# A minibinder for an Acidithiobacillus transcriptional regulator

The target is a transcriptional regulator from Acidithiobacillus, or possibly one domain of it.

Target sequence: MNLISYLDEFGNSALAQALGVTPSLISQWKTGRRNISPESAIRIERATAGAVTRAELRPDIFGPLGGIRDQGAV

The site is mostly helical and rich in alanine. It includes Phe10, Ala14 and Ala18 on one stretch and Ala47, Thr48 and Ala49 on another, with charges at Glu9 and Arg46. An 87-residue binder meets it through its own helices 3 and 4.

Starting binder: SNETEILSPRKRRRIIRRVRAVVRSFTLSPEKKRKVDEAIAELIELVRSPEFSYRELRRINRKLMRVNPKLAVLVAEAVLDEIAAPD

In silico complex, binder last:
Amino acid sequence: MNLISYLDEFGNSALAQALGVTPSLISQWKTGRRNISPESAIRIERATAGAVTRAELRPDIFGPLGGIRDQGAV
Amino acid sequence: SNETEILSPRKRRRIIRRVRAVVRSFTLSPEKKRKVDEAIAELIELVRSPEFSYRELRRINRKLMRVNPKLAVLVAEAVLDEIAAPD
């Protein structure tokens, strides 16, 4: 599921408590006012047991074509 | 996509041990303790099943998240880290 749908179900406070961050930071992530770092994307994925994945949060880094593309491609 | 995992007997034992240690580290009200104990019993049954289901882990994680988010994350991390670890 995406982060917005997750937060609609649980609210910002639950995820903030799980991660040890402020609800304000969660709100900034939800609205796109702040980028989600690769490390934070991994932490969100782990905290949600994979309900919200790092690939969904940062497809540019963790998606199918993310990161180092074509290093082994022919 | 990989929705299930076959866990070795050694991994199953390590997961259960770590999960119980996480739960013991929390002081919970009687009502919260009852809800956590129920969810942990479900998790232990999942870990002991022939195939470990990530969908069921997420369902159990959501139950714990509604009771104690810090406990929920520590339990999820204990399970996921043991699955990823070498046997």

All structures and binding changes here are computed predictions, unconfirmed by measurement. Each variant is made from the best design so far, the incumbent, and compared with it.

## Around the target's Arg46 and Ala49

Binder Ala76 only grazes target Arg46 and Ala49. Is p.Ala76Leu predicted to make the binder stick better?

Result: No, predicted binding is far worse, and the starting design remains the incumbent. No reliable bound arrangement emerges. Leucine probably needs more room than this spot offers.

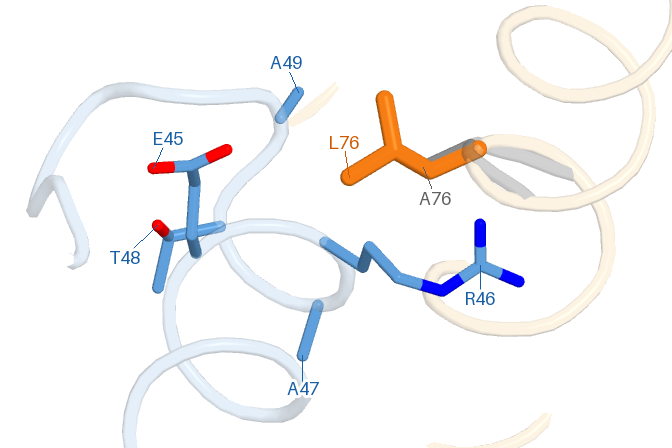
Binder p.Ala76Leu, overlaid on the earlier pose near target Arg46 and Ala49, with the old side chain gray, the new one orange and target residues blue. Throughout, dashed lines are the polar contacts of just the one model drawn; the text follows the consensus of the predictions, so the two can differ.

Binder Leu57 rests on target Ala49, while binder Glu77 lies against target Arg46 and forms a salt bridge with it. If we make p.Leu57Met and p.Glu77Val, do we lose predicted affinity?

Result: Yes, predicted affinity falls steeply, and the binder cannot be placed with confidence. Valine cannot pair with arginine's charge, a plausible cause, though the methionine may contribute.

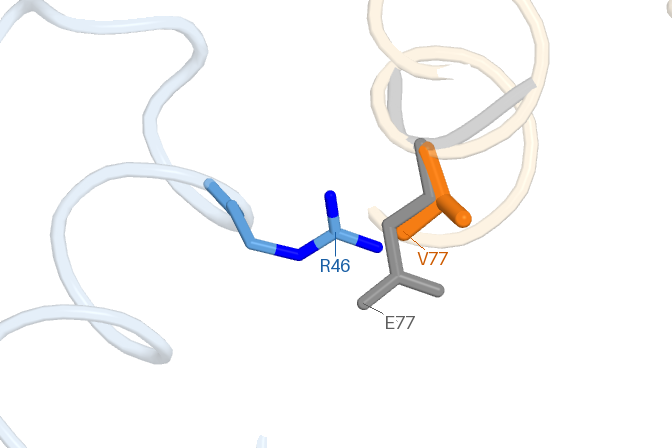
Binder p.Glu77Val, overlaid on the earlier pose beside target Arg46.

For p.Glu77Pro, which replaces that same partner of target Arg46, in which direction does predicted binding move?

Result: Sharply downward in the prediction, with no dependable pose. Proline removes the charge and, lacking a backbone NH, may also distort helix 4.

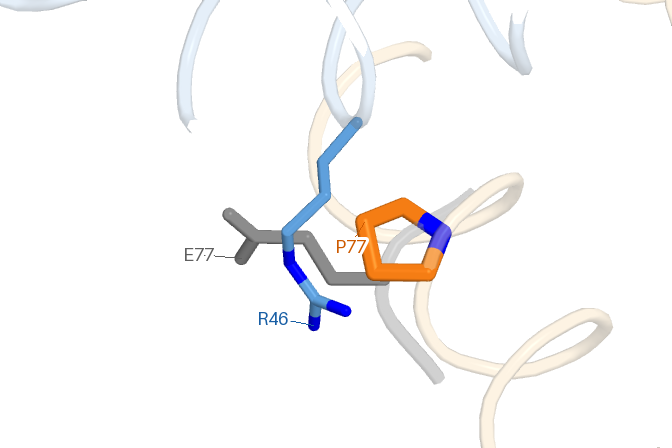
Binder p.Glu77Pro beside target Arg46.

## Around the target's Phe10 and Ala18

Binder Arg66 forms a salt bridge with target Glu9 and leans on Phe10. Binder Pro69 sits against target Ala14, Gln17 and Ala18. Is the variant with p.Arg66Lys and p.Pro69Leu a stronger predicted binder?

Result: No, it is predicted to be much weaker, and its placement is uncertain. Lysine keeps the charge but not arginine's shape, and leucine may crowd a surface that suits proline's compact ring. Either could be responsible.

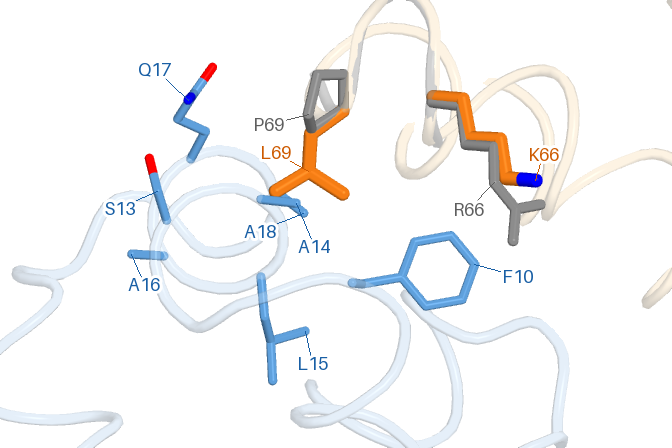
Binder p.Arg66Lys and p.Pro69Leu, overlaid on the earlier pose near target Phe10, Ala14, Gln17 and Ala18.

Binder Arg62 touches target Phe10, and binder Val73 touches target Ala18 and Ala47. True or false: p.Arg62Gln with p.Val73Leu would favor binding in the model.

Result: False; the pair is predicted to disfavor binding. Gln62 still touches target Phe10 and Leu73 adds a contact with target Arg46, but binder Met65 loses Phe10. The longer leucine may hold the helices apart, although the two substitutions are not separated.

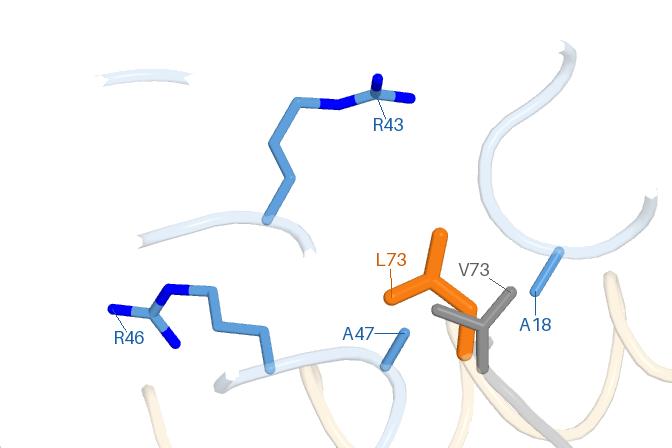
Binder p.Val73Leu among target Ala18, Arg46 and Ala47.

## The polar contacts

Does p.Glu77Thr, at the binder's salt bridge to target Arg46, give better predicted affinity than the incumbent has?

Result: No, predicted affinity is far poorer, and no convincing complex forms. Threonine is polar but short, neutral and a poor helix former, so it probably cannot stand in for glutamate.

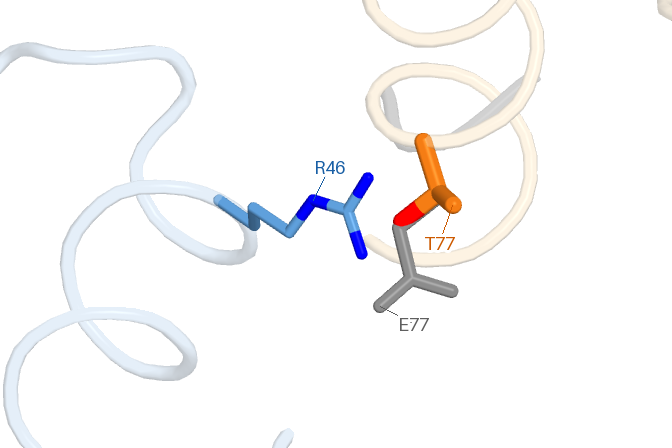
Binder p.Glu77Thr next to target Arg46.

Is p.Glu77Tyr, which offers target Arg46 an aromatic ring in place of the acid, expected to make the binder stick better?

Result: No, expected binding is much worse, again without a trustworthy pose. Aromatic rings can stack on arginine, but this position appears to need glutamate's charge or shape.

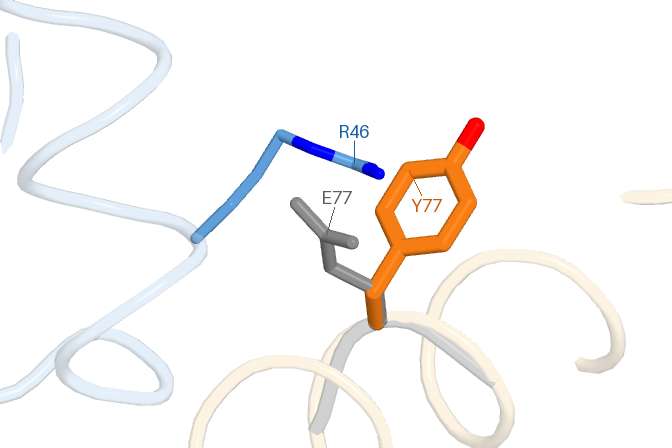
Binder p.Glu77Tyr, overlaid on the earlier pose next to target Arg46.

Binder Asn61 hydrogen-bonds to the backbone of target Ala47 and touches Thr48 and Ala49. If we make p.Asn61His, do we lose predicted affinity?

Result: Yes, predicted affinity drops greatly. His61 keeps the contacts with target Thr48 and Ala49 but hydrogen-bonds to Tyr6 instead of Ala47. Target Ala49 gains binder Ala76 and Leu80 as neighbors and loses binder Arg58. In this setting, the ring may be unable to line up with the backbone.

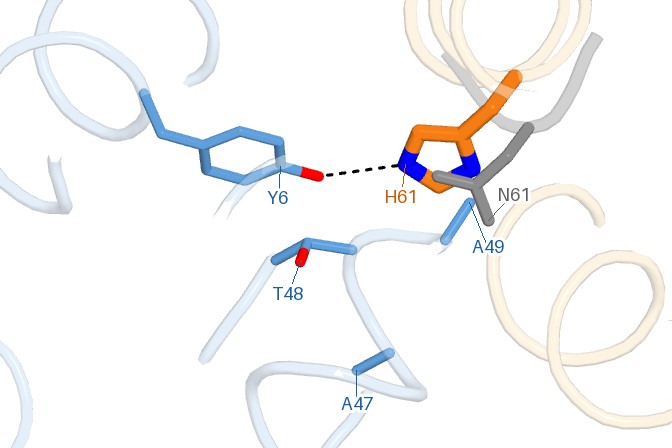
Binder p.Asn61His among target Tyr6, Ala47, Thr48 and Ala49.

For p.Arg66Gln, at the binder residue that meets target Glu9 and Phe10, which way does computed binding go?

Result: Downward, by a wide computed margin. Gln66 still rests on target Phe10, but the salt bridge is gone, and binder Asn61 leaves target Thr48. This suggests that touching the ring cannot replace pairing with Glu9.

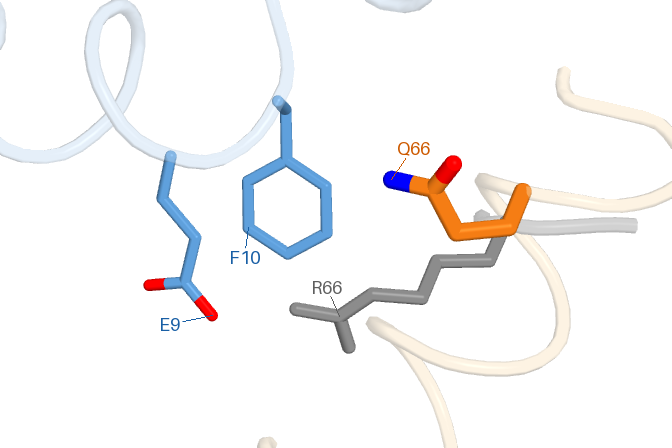
Binder p.Arg66Gln beside target Glu9 and Phe10.

Binder Asp81 makes a second salt bridge to target Arg46. Is the p.Asp81Tyr variant a stronger predicted binder?

Result: No, it is a far weaker one in the model, with no well-defined pose. Target Arg46 seems to benefit from both acids, though tyrosine's bulk may also matter.

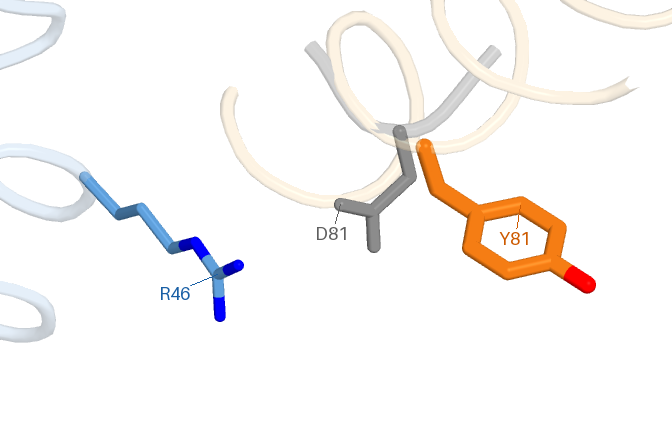
Binder p.Asp81Tyr near target Arg46.

Binder Arg66 contacts target Glu9 and Phe10, while binder Leu80 just brushes target Arg46 and Ala49. True or false: p.Arg66Met with p.Leu80Met would favor predicted binding.

Result: False; they are predicted to disfavor it heavily, so the starting design is still the incumbent. Met66 has no lasting target contact, while Met80 settles against target Arg46 and Ala49. The binder shifts, bringing its Lys70, Val73 and Leu74 onto target Gln17, Ala14 and Ala18, respectively, and losing Asn61's backbone hydrogen bond. Losing the salt bridge is a likely contributor, given the glutamine result, but Met80's share is unknown.

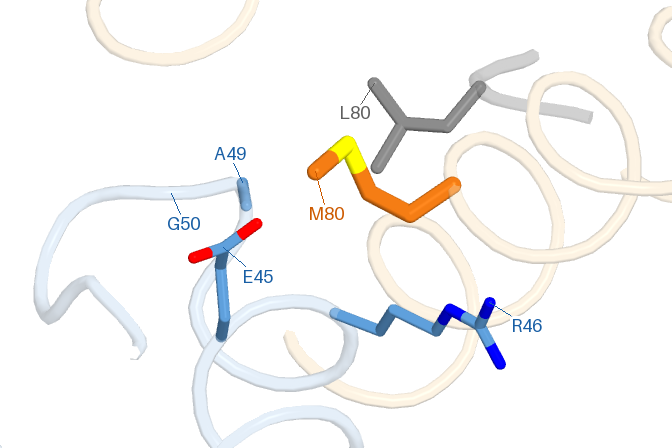
Binder p.Leu80Met near target Arg46 and Ala49.

## Facing the target's Ala47

Binder Val73 lies against target Ala18 and Ala47, and binder Ala76 skims target Arg46 and Ala49. Does p.Val73Ala with p.Ala76Gly give better predicted affinity than the incumbent has?

Result: Yes, predicted affinity is better, and this variant becomes the incumbent. Ala73 keeps both alanine contacts, Gly76 only grazes target Arg46, and binder Met65 reaches target Tyr6. Binder Arg58 loses target Ala49, and binder Asn61 loses its backbone hydrogen bond and its contact with target Thr48. Smaller side chains may let helix 4 sit closer, but neither substitution can be credited alone.

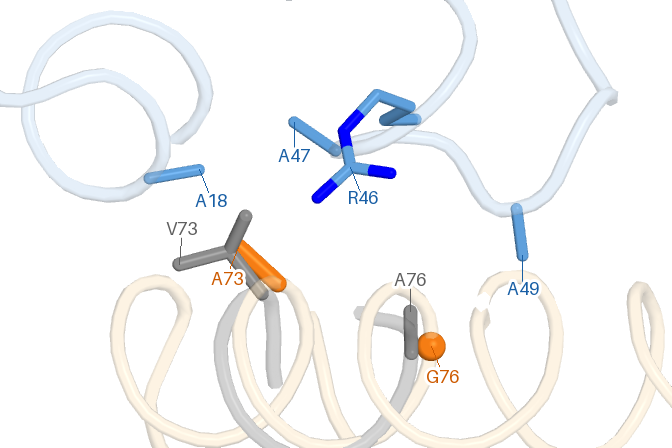
Binder p.Val73Ala and p.Ala76Gly facing target Ala18, Arg46, Ala47 and Ala49.

Binder Ala73 now meets target Ala18 and Ala47. Is p.Ala73Trp predicted to make the binder stick better?

Result: No, predicted binding is far worse, and the model finds no secure placement. The space beside those two methyl groups is probably too tight for an indole ring.

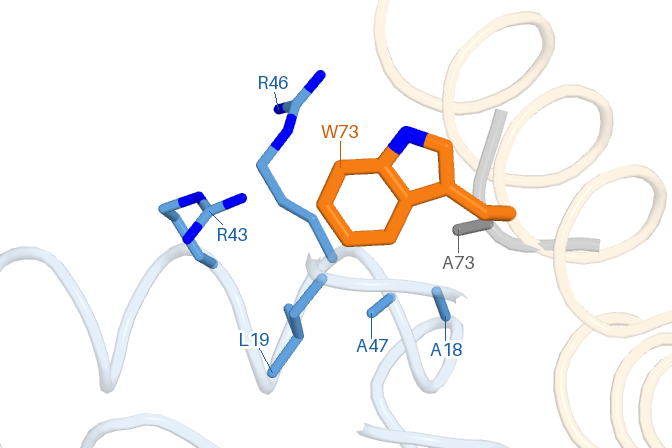
Binder p.Ala73Trp near target Ala18, Leu19, Arg43 and Ala47.

Binder Lys70 lightly touches target Gln17 and Ala18, close to where binder Ala73 meets target Ala18 and Ala47. If we make p.Lys70Leu and p.Ala73Glu, do we lose predicted affinity?

Result: Yes, predicted affinity falls a long way, leaving the pose unresolved. Glutamate would bring bulk and charge into a snug nonpolar contact, which may explain it. The leucine's effect is not isolated.

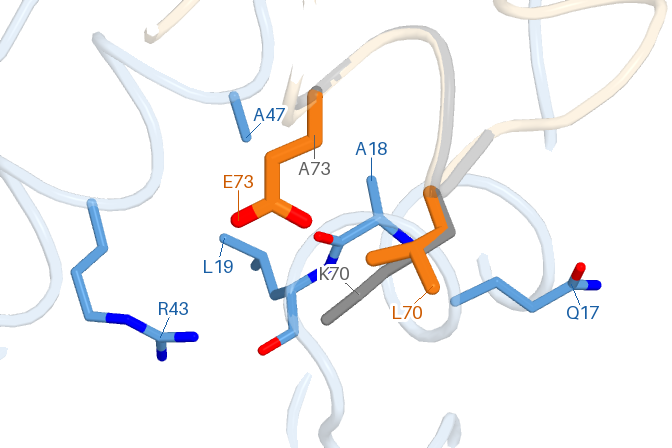
Binder p.Lys70Leu and p.Ala73Glu, overlaid on the earlier pose near target Gln17, Ala18 and Ala47.

In the incumbent, binder Asn61 touches only target Ala49. For p.Asn61His, now made alongside Ala73 and Gly76, in which direction does predicted binding move?

Result: Upward: predicted binding improves, and this is the new incumbent. His61 hydrogen-bonds to the backbone of target Ala47 and rests on Thr48 and Ala49. Binder Glu77 gains a backbone-to-backbone hydrogen bond with target Arg46, while binder Arg66 leaves target Phe10.

The same substitution was strongly unfavorable in the starting design, where it gave up the bond it now restores. The smaller residues on helix 4 plausibly change the fit enough for histidine to reach that backbone.

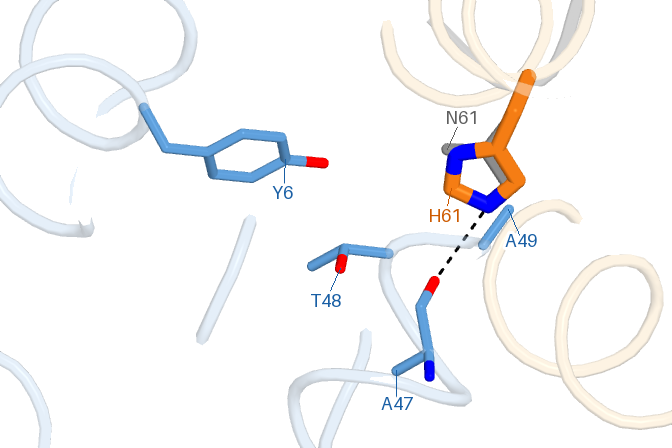
Binder p.Asn61His with target Tyr6, Ala47, Thr48 and Ala49.

## Along the binder's helix 4

Binder Pro69 contacts target Ala14, Gln17 and Ala18. Binder Glu77 lies against target Arg46, with their backbones hydrogen-bonded. Is the variant with p.Pro69Asp and p.Glu77Leu a stronger predicted binder?

Result: No, it is predicted to be far weaker, with no credible docking. It puts a charge against a mostly nonpolar patch and removes one beside arginine, and either change could account for the loss.

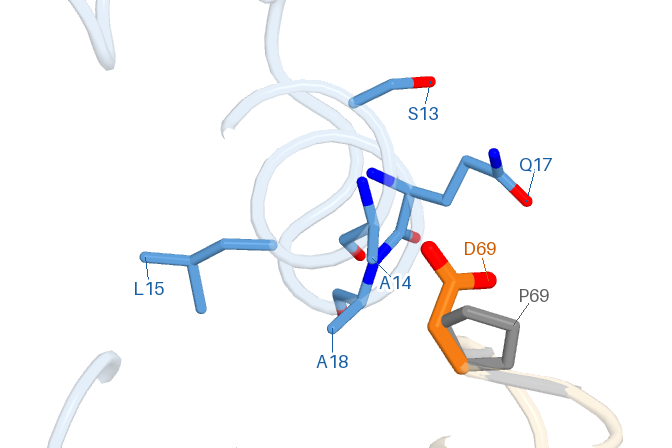
Binder p.Pro69Asp, overlaid on the earlier pose near target Ala14, Gln17 and Ala18.

Binder Ala72 makes only glancing contact with target Ala47. True or false: p.Ala72Met would favor modelled binding.

Result: False; it is modelled to disfavor binding. Met72 merely brushes target Ala47 and Ala49. Binder His61 trades its bond to target Ala47 for one to Tyr6, also touching Tyr6 and Phe10. Binder Glu77 loses its backbone bond, and binder Met65 leaves target Ala14. The added bulk may push histidine aside, echoing its bond to Tyr6 in the earlier unfavorable variant.

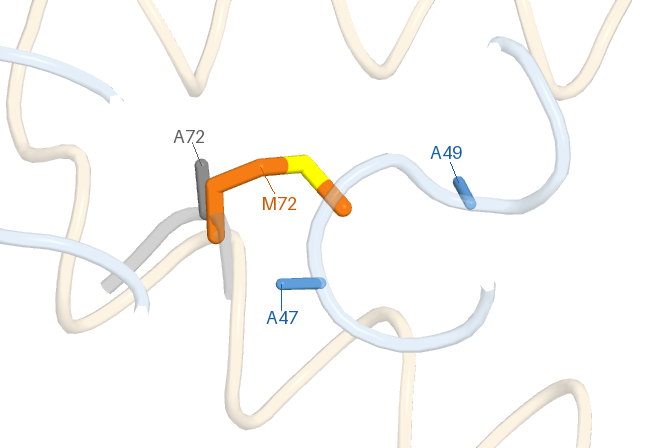
Binder p.Ala72Met near target Ala47 and Ala49.

Binder Ala73 sits on target Ala18 and Ala47, and binder Glu77 on target Arg46. Does p.Ala73Arg with p.Glu77Arg give better predicted affinity than the incumbent has?

Result: No, predicted affinity is much poorer, and no reliable complex appears. Crowding at position 73 and repulsion between binder Arg77 and target Arg46 are both plausible causes.

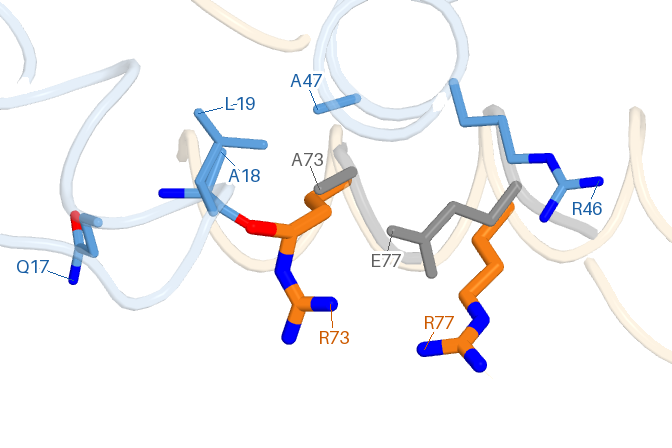
Binder p.Ala73Arg and p.Glu77Arg near target Ala18, Arg46 and Ala47.

## The whole interface

The best design carries p.Asn61His, p.Val73Ala and p.Ala76Gly. It is predicted to bind far better than the starting design, with a confidently modelled interface.

Final binder: SNETEILSPRKRRRIIRRVRAVVRSFTLSPEKKRKVDEAIAELIELVRSPEFSYRELRRIHRKLMRVNPKLAALVGEAVLDEIAAPD

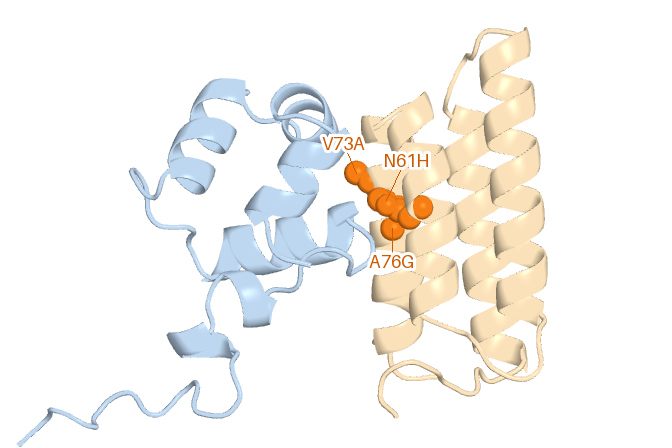
The final complex, with the target pale blue, the binder pale orange and side chains that differ from the start as orange spheres.

## What this target wants

The predictions favor small residues where helix 4 crosses the target's alanines: Ala72, Ala73 and Gly76, with compact Pro69 against target Ala14, Gln17 and Ala18. The evidence for proline comes only from paired substitutions.

They also favor complementary charges on both sides. Binder Glu77 and Asp81 flank target Arg46, with Asp81 making the salt bridge in the final model, while binder Arg62 and Arg66 pair with target Glu9.

At binder position 61, the predictions favor a hydrogen bond to the backbone of target Ala47. Histidine supplies it in the company of Ala73 and Gly76, but not in the starting design. Nonpolar contacts complete the interface, with binder Met65 on target Tyr6, Phe10, Ala14 and Ala18, and binder Leu57 and Leu80 on target Ala49.

The predictions argue against bulk at binder positions 72, 73 and 76, against giving up the charges at 66, 77 and 81, and against changes that turn His61 toward target Tyr6.